The target is a MADF domain-containing protein from Liparis tanakae.

Target sequence: MNAIEELLSEEVRRYEHLYNPSMAGYKDAQMASNSWREISSNVVLAVDLCLKMWRKLRDKYVREKKAILLPFVIAFLVGRTCI

Starting antibody Fv, numbered sequentially along VH and along VL: VH: QVQLVQSGAEVKKPGSSVKVSCKASGYTFSGYSIHWVRQAPGQGLEWIGYIITLDNDPEYNQKFKDKATITADESTNTAYMELSSLRSEDTAVYYCARSDDALDYWGQGTLVTVSS VL: DIQMTQSPSTLSASVGDRVTITCSASSSISYLHWYQQKPGKAPKLLIYTVSNLYSGVPARFSGSGSGTEFTLTISSLQPDDFATYYCHQSDDDPETFGQGTKVEVK

In silico complex, binder last:
């Protein structure tokens, strides 16, 4: 991953409701929209650009890892960012 | 002030190609994607694709992947769309648009007419 | 692909009328936007992400809905509002538009 992709993955990690089915707010459209606006502000990129980059990164890892389950790919991407 | 200015109208013969330009000003070009949308005469809007201007990374509606080539030049703040192997069905107004939450600024449109 | 279906295709209305346009998605979406287009002009963004009024858009425009059903409402139609309206989803590629709703003079 390049530096912008790593930064984006770190930001997505902060909003677990975007990817964890067990979280309150999972698939809540308003919570998701609010979180993407926060991510946009923090990485200084437009909302749509953040969404498009994240979706492309996720799809790339599904393809390269030949993963069957999308949640597994998401967990891998967010887990690559060291604390 | 944000502005997208497109190249002028084109009249083309079937089998030829055309390259439409979209020059952006008034904002940080690399911070926003540029989308391309077409409208055939008397018809609705049809999404062609977009480009992540930051790294020159396009994505296409599958319908247009063999028709359109989208590029961006960050040094001139300009996006381009080239249409190849033109047919009469490709006659339309072609728009570029900047995307934030949605398509918030649009170019004036470029009419491409393909006549046999 | 997510198909967007608008209803009605054409709507005849008078100044002062309350106008409601609906947009139905073939699957659940979150990023639903509305545009106004007048003949010979580029579309203009009205509402982004279901219900957020874009800067400079008159307060008589509002959006609502969730899941697969969404509405654009004009509370009191003005002469400037005779135009064609499109919904647009950006949840999934390819992004798609509704077929449009023409609002015309009764």
């Amino acid at each position: 991953m390049n530096a912008i992709e790593e930064l984006l993955s770190e930001e997505v990690r902060r909003y677990e409701h975007l990817y964890n089915p067990s979280m309150a707010g999972y698939k809540d459209a308003q919570m998701a929209s609010n979180s993407w606006r926060e991510i946009s502000s923090n990485v200084v990129l437009a909302v749509d650009l953040c969404l498009k980059m994240w979706r492309k990164l996720r799809d790339k890892y599904v393809r390269e890892k030949k993963a069957i389950l999308l949640p597994f790919v998401i967990a891998f991407l967010v887990g690559r960012t060291c604390i | 002030q944000v502005q997208l200015v497109q190249s002028g109208a084109e009249v083309k013969k079937p089998g030829s190609s055309v390259k439409v330009s979209c020059k952006a000003s008034g904002y940080t070009f690399s911070g926003y994607s540029i989308h391309w949308v077409r409208q055939a005469p008397g018809q609705g809007l049809e999404w062609i694709g977009y480009i992540i201007t930051l790294d020159n990374d396009p994505e296409y509606n599958q319908k247009f992947k063999d028709k359109a080539t989208i590029t961006a030049d960050e040094s001139t703040n300009t996006a381009y769309m080239e249409l190849s192997s033109l047919r009469s069905e490709d006659t339309a107004v072609y728009y570029c648009a900047r995307s934030d939450d949605a398509l918030d600024y649009w170019g004036q449109g470029t009419l491409v007419t393909v006549s046999s | 692909d997510i198909q967007m279906t608008q209803s009605p295709s054409t709507l005849s209305a008078s100044v002062g009328d309350r106008v409601t346009i609906t947009c139905s998605a073939s699957s659940s979406i979150s990023y639903l936007h509305w545009y106004q287009q007048k003949p010979g002009k580029a579309p203009k963004l009205l509402i982004y992400t279901v219900s957020n009024l874009y800067s400079g858009v008159p307060a008589r425009f509002s959006g609502s809905g969730s899941g697969t059903e969404f509405t654009l409402t004009i509370s009191s139609l003005q002469p400037d509002d005779f135009a064609t309206y499109y919904c647009h989803q950006s949840d999934d590629d390819p992004e798609t538009f509704g077929q449009g709703t023409k609002v015309e003079v009764k």

Every structure and binding outcome here comes from a computed prediction of the interface, not from measurement.

## Mutant 1: VH 31

VH G31 in CDR-H1 makes a backbone-to-backbone hydrogen bond with target A46. If you try VH G31→D, what outcome for binding do you anticipate?

Result: A large predicted decline, so the starting design remains the parent sequence. No reliable bound arrangement emerges, leaving no contacts to explain why. Perhaps the loop needs glycine's small size or backbone freedom.

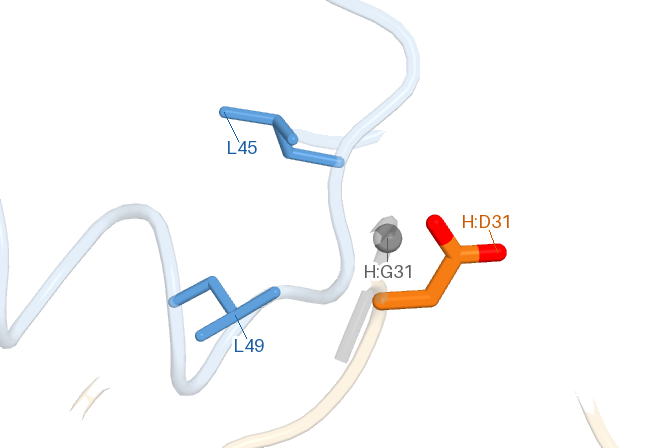
VH G31→D near target L45 and L49, with the old side chain gray, the new one orange and target residues blue. These views use one predicted model apiece and draw its polar contacts as dashes; a bond that most other predictions lack is treated as absent in the text.

## Mutant 2: VH 100 and VL 91

VH D100 in CDR-H3 hydrogen-bonds to the backbone of target V47 and D48, while the backbone of VL D91 in CDR-L3 bonds to target R55. With VH D100→V and VL D91→I, does binding suffer?

Result: Yes, predicted binding suffers, and neither replacement is kept. Valine rests against target A46 but loses the V47 bond. Isoleucine keeps its bond to target R55, though VL S90 loses its own. Either replacement could be responsible.

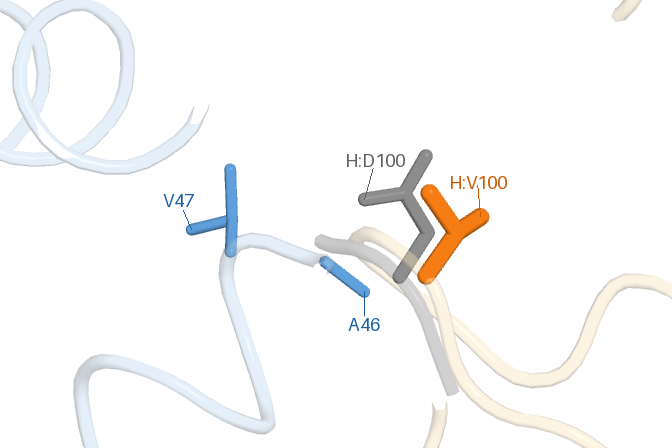
VH D100→V beside target A46 and V47.

## Mutant 3: VH 99

VH S99 in CDR-H3 touches and hydrogen-bonds to target D48. Can you tell whether VH S99→K compromises binding?

Result: Yes, modelled binding is compromised, so serine stays. Lysine forms a salt bridge with target D48 but also approaches the positive target K52. Repulsion or crowding probably outweighs the new pairing.

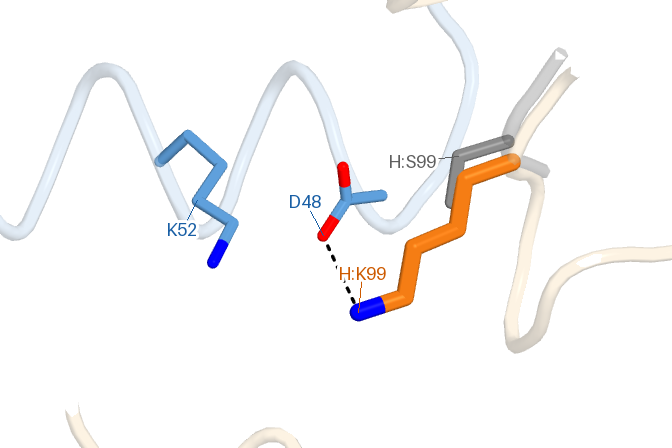
VH S99→K with target D48 and K52.

## Mutant 4: VH 101 and VL 30

VH D101 in CDR-H3 forms a salt bridge with target R37 and touches V47; VL S30 in CDR-L1 touches target A29. Are VH D101→S and VL S30→K likely to loosen the binder's hold?

Result: Unlikely; the hold is predicted to tighten, and both enter the parent sequence. Serine gives up the salt bridge and only grazes target V47. Lysine lies along target K27 and A29 and bonds to the Y26 backbone, while VL Y31 gains contacts with target A32 and W36. A broader VL footprint may explain the gain, though neither replacement can be credited alone.

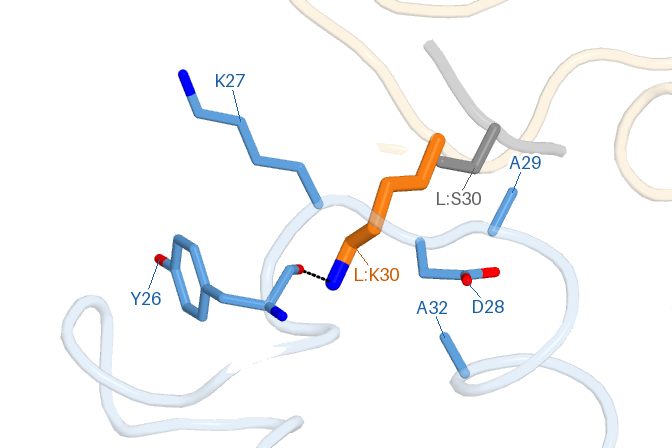
VL S30→K among target Y26, K27, D28, A29 and A32.

## Mutant 5: VL 91 and 92

In CDR-L3, VL D91 bonds through its backbone to target R55, which VL D92 merely brushes. What do you expect from VL D91→T with VL D92→Y?

Result: A decline in computed binding, so both aspartates stay. Threonine hardly reaches target R55, tyrosine finds no stable partner, and the backbone bonds from VL 90 and 91 disappear. Removing two negative charges near an arginine plausibly contributes.

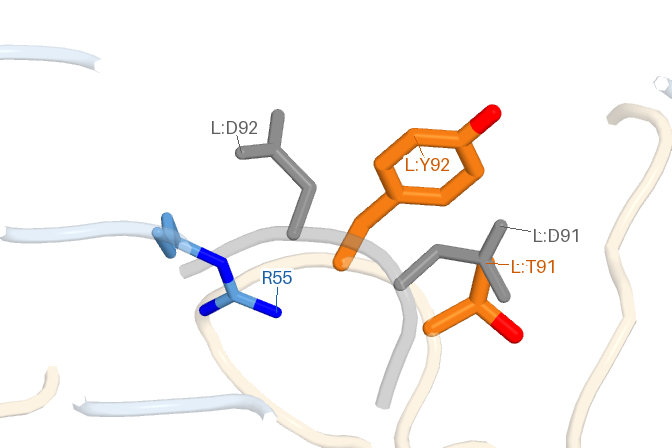
VL D91→T and D92→Y near target R55.

## Mutant 6: VL 91

Suppose VL D91, with its backbone bond to target R55, changes alone. Does binding suffer with VL D91→L?

Result: Yes, it is predicted to suffer, and the parent sequence stands. Leucine keeps the bond and adds packing against target L51 and R55, but VL K30 loses its contacts with target Y26 and K27. The local gain seems to shift the binder at a cost elsewhere, and aspartate's charge may suit this basic patch better.

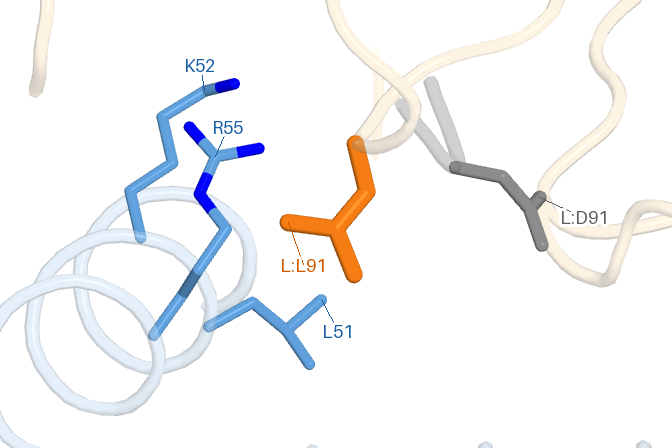
VL D91→L near target L51, K52 and R55, with the old binder laid onto the new pose.

## Mutant 7: VH 32

VH Y32 in CDR-H1 rests against target A46. Would you say VH Y32→R compromises binding?

Result: Yes, predicted binding is severely compromised, and tyrosine stays. The modelled complex is too uncertain to supply contacts. A flexible, charged side chain may be a poor substitute for an aromatic ring against alanine.

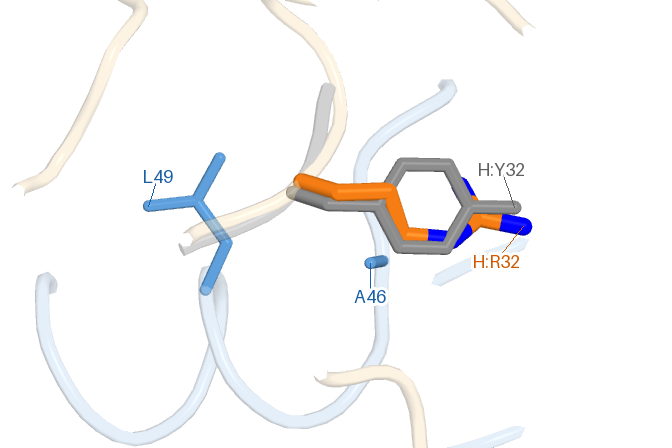
VH Y32→R near target A46 and L49.

## Mutant 8: VL 30

VL K30 bonds to the backbone of target Y26 and lies against K27 and A29. Is VL K30→I likely to weaken the hold on the target?

Result: Unlikely; the modelled hold tightens, and isoleucine joins the parent sequence. The hydrogen bond goes, but both packing contacts remain, and VL V50 now reaches target A29. This position apparently values nonpolar bulk, and shedding a positive charge beside target K27 may also help.

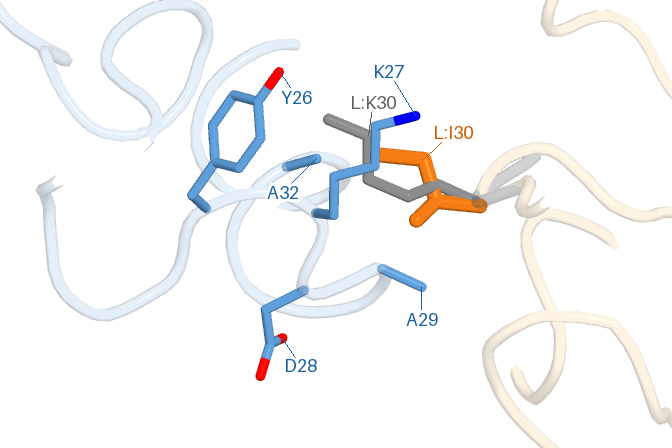
VL K30→I with target Y26, K27, D28, A29 and A32.

## Mutant 9: VH 50 and 52

In CDR-H2, VH Y50 touches target K52 and K56, and VH I52 sits against target L49, K52, M53 and K56. If you try VH Y50→W and VH I52→W, what happens to binding?

Result: A predicted decline, and the pair is dropped. VH W50 meets target L49 and K52, while VH W52 meets target L45 and L49. Neither reaches target M53 or K56, suggesting that two large rings together fit this helix poorly.

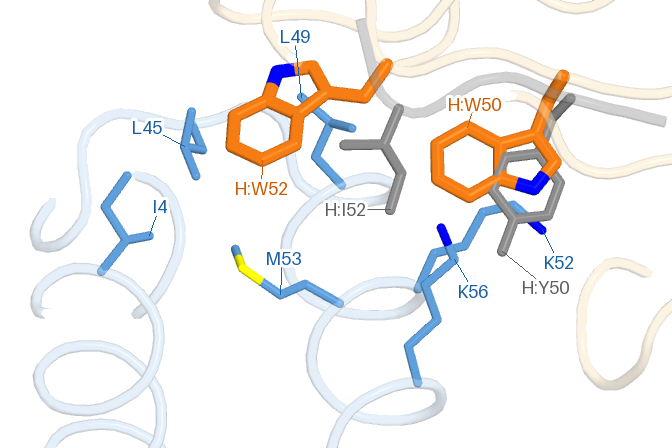
VH Y50→W and I52→W with target I4, L45, L49, K52, M53 and K56.

## Mutant 10: VH 54 and VL 95

VH L54 in CDR-H2 touches target L45. VL E95 in CDR-L3 forms a salt bridge with target K52 but sits near the like-charged D48. With VH L54→Y and VL E95→I, does binding suffer?

Result: Yes, computed binding suffers greatly, and neither is retained. Tyrosine contacts target L49 and M53, isoleucine makes no lasting contact, and VH I52 loses target K52 and M53. The missing salt bridge is a plausible cause, though tyrosine's bulk may share the blame.

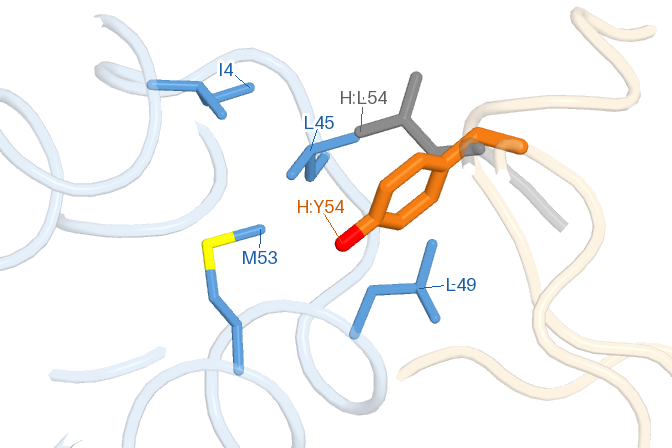
VH L54→Y among target I4, L45, L49 and M53.

## Mutant 11: VL 52 and 91

VL N52 in CDR-L2 skims target Q30, S33 and R37, and VL D91 has its backbone bond to target R55. Do VL N52→K and VL D91→I compromise binding?

Result: Yes, predicted binding is compromised, leaving the parent sequence unchanged. Lysine makes only glancing contacts and isoleucine preserves the bond, but VH D100 loses its bond to target V47 and VL I30 leaves target K27. This fits a preference for aspartate at VL 91 without isolating it.

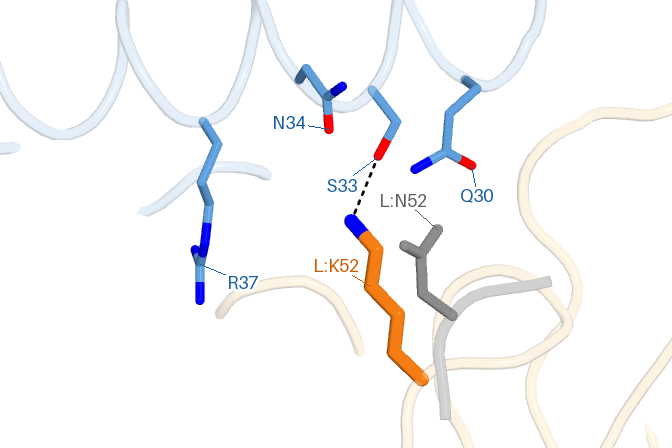
VL N52→K near target Q30, S33, N34 and R37.

## Mutant 12: VH 50 and VL 52

VH Y50 lies against target K52 and K56, while VL N52 only just reaches target Q30. Are VH Y50→R and VL N52→Q likely to loosen the hold?

Result: Yes, a looser hold is predicted, and both are set aside. Glutamine gains a hydrogen bond to target Q30, but arginine puts positive charge beside target K52, and VH E59 loses its salt bridge to target K56. Repulsion at these lysines is a likely explanation.

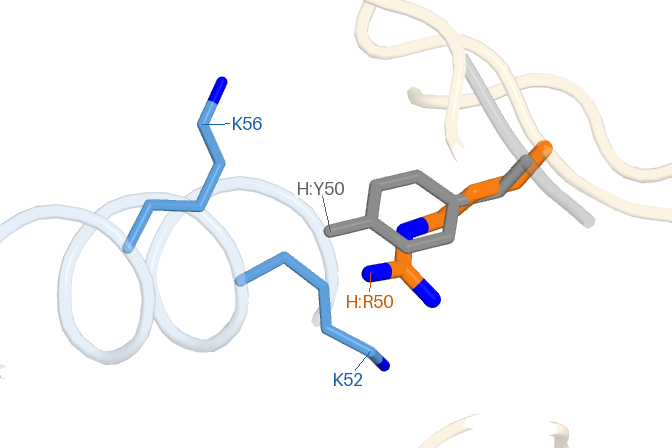
VH Y50→R beside target K52 and K56.

## Mutant 13: VL 95

VL E95 experiences both attraction to target K52 and repulsion from target D48. What outcome do you anticipate for the neutral replacement VL E95→N?

Result: A decline in predicted binding, so glutamate stays. Asparagine holds no consistent contact, and CDR-H2 loses some packing against target M53 and K56. The salt bridge appears to be worth more than the repulsion costs.

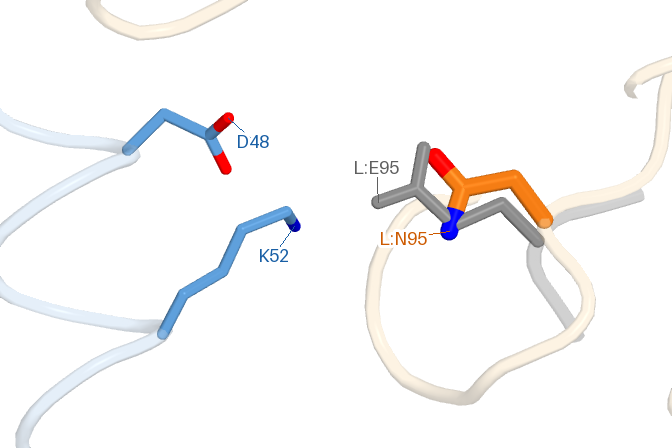
VL E95→N with target D48 and K52.

## Mutant 14: VH 33 and VL 31

VH S33 in CDR-H1 hydrogen-bonds to target D48. VL Y31 in CDR-L1 nestles against target A32, W36 and L51, bonding to W36. Does binding suffer with VH S33→F and VL Y31→W?

Result: Yes, modelled binding suffers badly, and both are discarded. Phenylalanine touches target D48, L49 and K52, and tryptophan adds target S33. Yet both original hydrogen bonds vanish, as does the one from VH H35 to target D48. Extra bulk apparently cannot make up for these polar contacts.

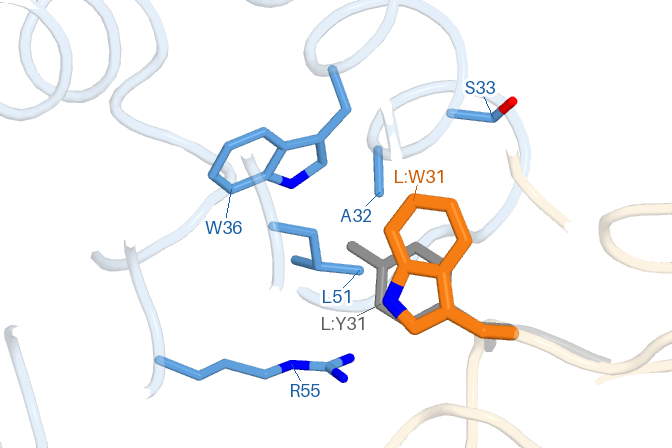
VL Y31→W among target A32, S33, W36, L51 and R55.

## Mutant 15: VL 50 and 95

VL V50 in CDR-L2 touches target A29, and VL E95 pairs with target K52. Can you tell whether VL V50→E with VL E95→F compromises binding?

Result: Yes, predicted binding is heavily compromised, and the parent sequence stands. Both new residues touch the same partners, but phenylalanine cannot form the salt bridge, and VH S33 loses its bond to target D48. Disrupting this polar cluster probably matters, although a charge beside target A29 may also hurt.

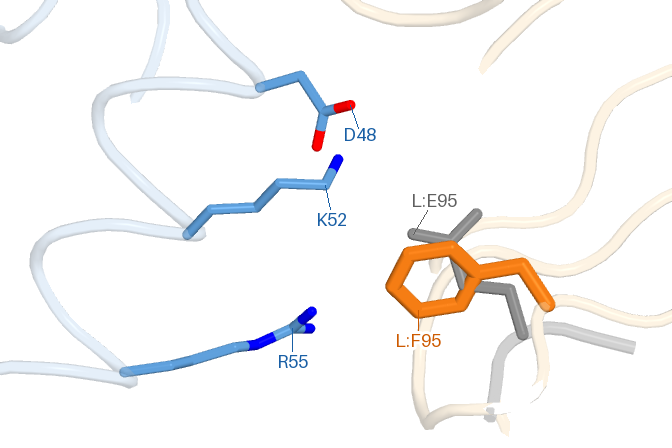
VL E95→F near target D48, K52 and R55.

## Mutant 16: VH 101

VH S101 in CDR-H3 makes only faint contact with target V47. Is VH S101→I likely to compromise the binder's hold?

Result: Yes, the computed hold weakens, so serine remains. Isoleucine adds packing against target S33 and V47, so the contacts do not explain the decline.

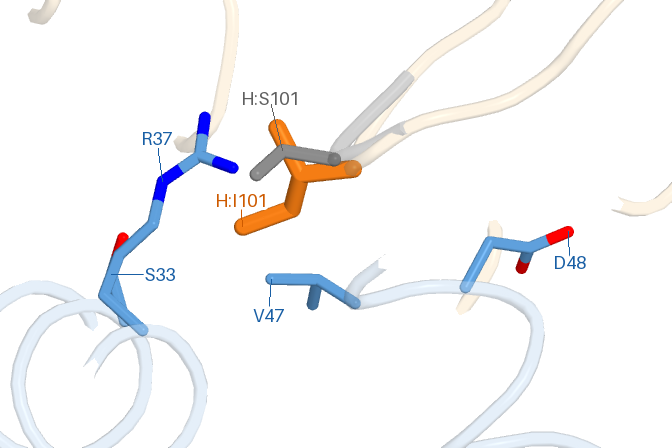
VH S101→I with target S33, R37, V47 and D48.

## Mutant 17: VH 33 and 99

VH S33 and VH S99 both hydrogen-bond to target D48. If you try VH S33→T with VH S99→A, what do you expect?

Result: A predicted improvement, and both are kept. Threonine preserves its hydrogen bond and adds packing against target D48 and L49, while alanine loses its bond but still touches D48. A snugger fit may offset that loss, though the two contributions cannot be separated.

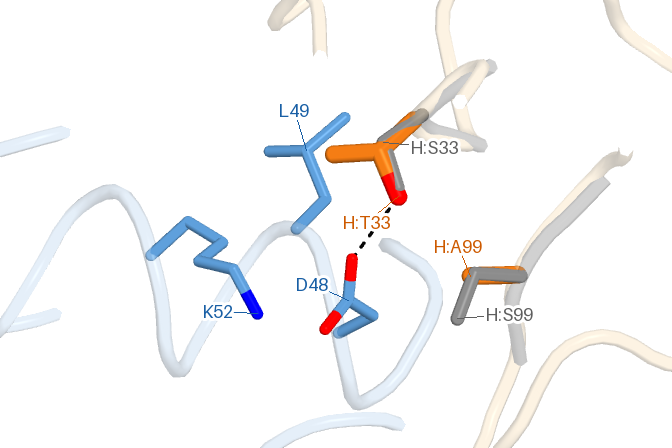
VH S33→T and S99→A beside target D48, L49 and K52.

## What the target wants

The best design overall carries VH S33→T, S99→A and D101→S, plus VL S30→I. It is predicted to bind far better than the starting design, with a confidently modelled interface.

Final sequence: VH: QVQLVQSGAEVKKPGSSVKVSCKASGYTFSGYTIHWVRQAPGQGLEWIGYIITLDNDPEYNQKFKDKATITADESTNTAYMELSSLRSEDTAVYYCARADSALDYWGQGTLVTVSS VL: DIQMTQSPSTLSASVGDRVTITCSASSSIIYLHWYQQKPGKAPKLLIYTVSNLYSGVPARFSGSGSGTEFTLTISSLQPDDFATYYCHQSDDDPETFGQGTKVEVK

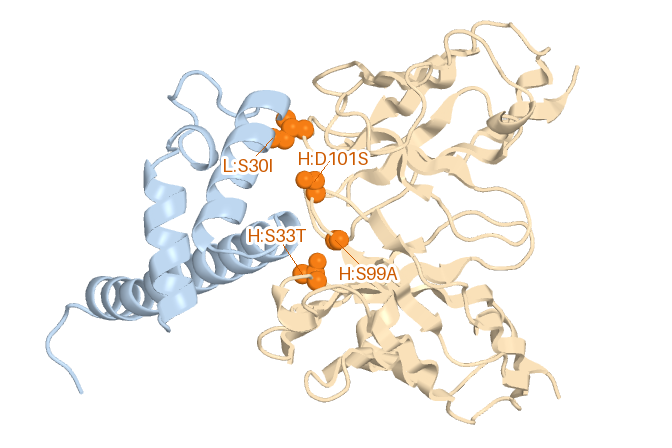
The whole final complex, with the target pale blue, the binder pale orange and side chains that differ from the start as orange spheres.

Around target D48, the predictions favor a compact set of partners: hydrogen-bond donors at VH 33 and 35 and a small residue at VH 99. Beside them, VH G31, Y32 and D100 hold the target from A46 to D48 and are best preserved. Serine is the preferred residue tried at VH 101.

Facing target K52, R55 and K56, they favor acidic residues. VL E95 pairs with target K52, VH D57 and E59 pair with target K56, and VL D91 sits by target R55. VH Y50 and I52 supply uncharged packing along the lysines. At target K27 and A29, they favor a nonpolar side chain at VL 30, with VL Y31 both touching and hydrogen-bonding to target W36.

The predictions argue against positive charge near target K52, removing the acids at VL 91 and 95, and combinations that crowd larger aromatic rings into the interface. Added contact at one position is a poor guide when it costs hydrogen bonds, salt bridges or packing elsewhere.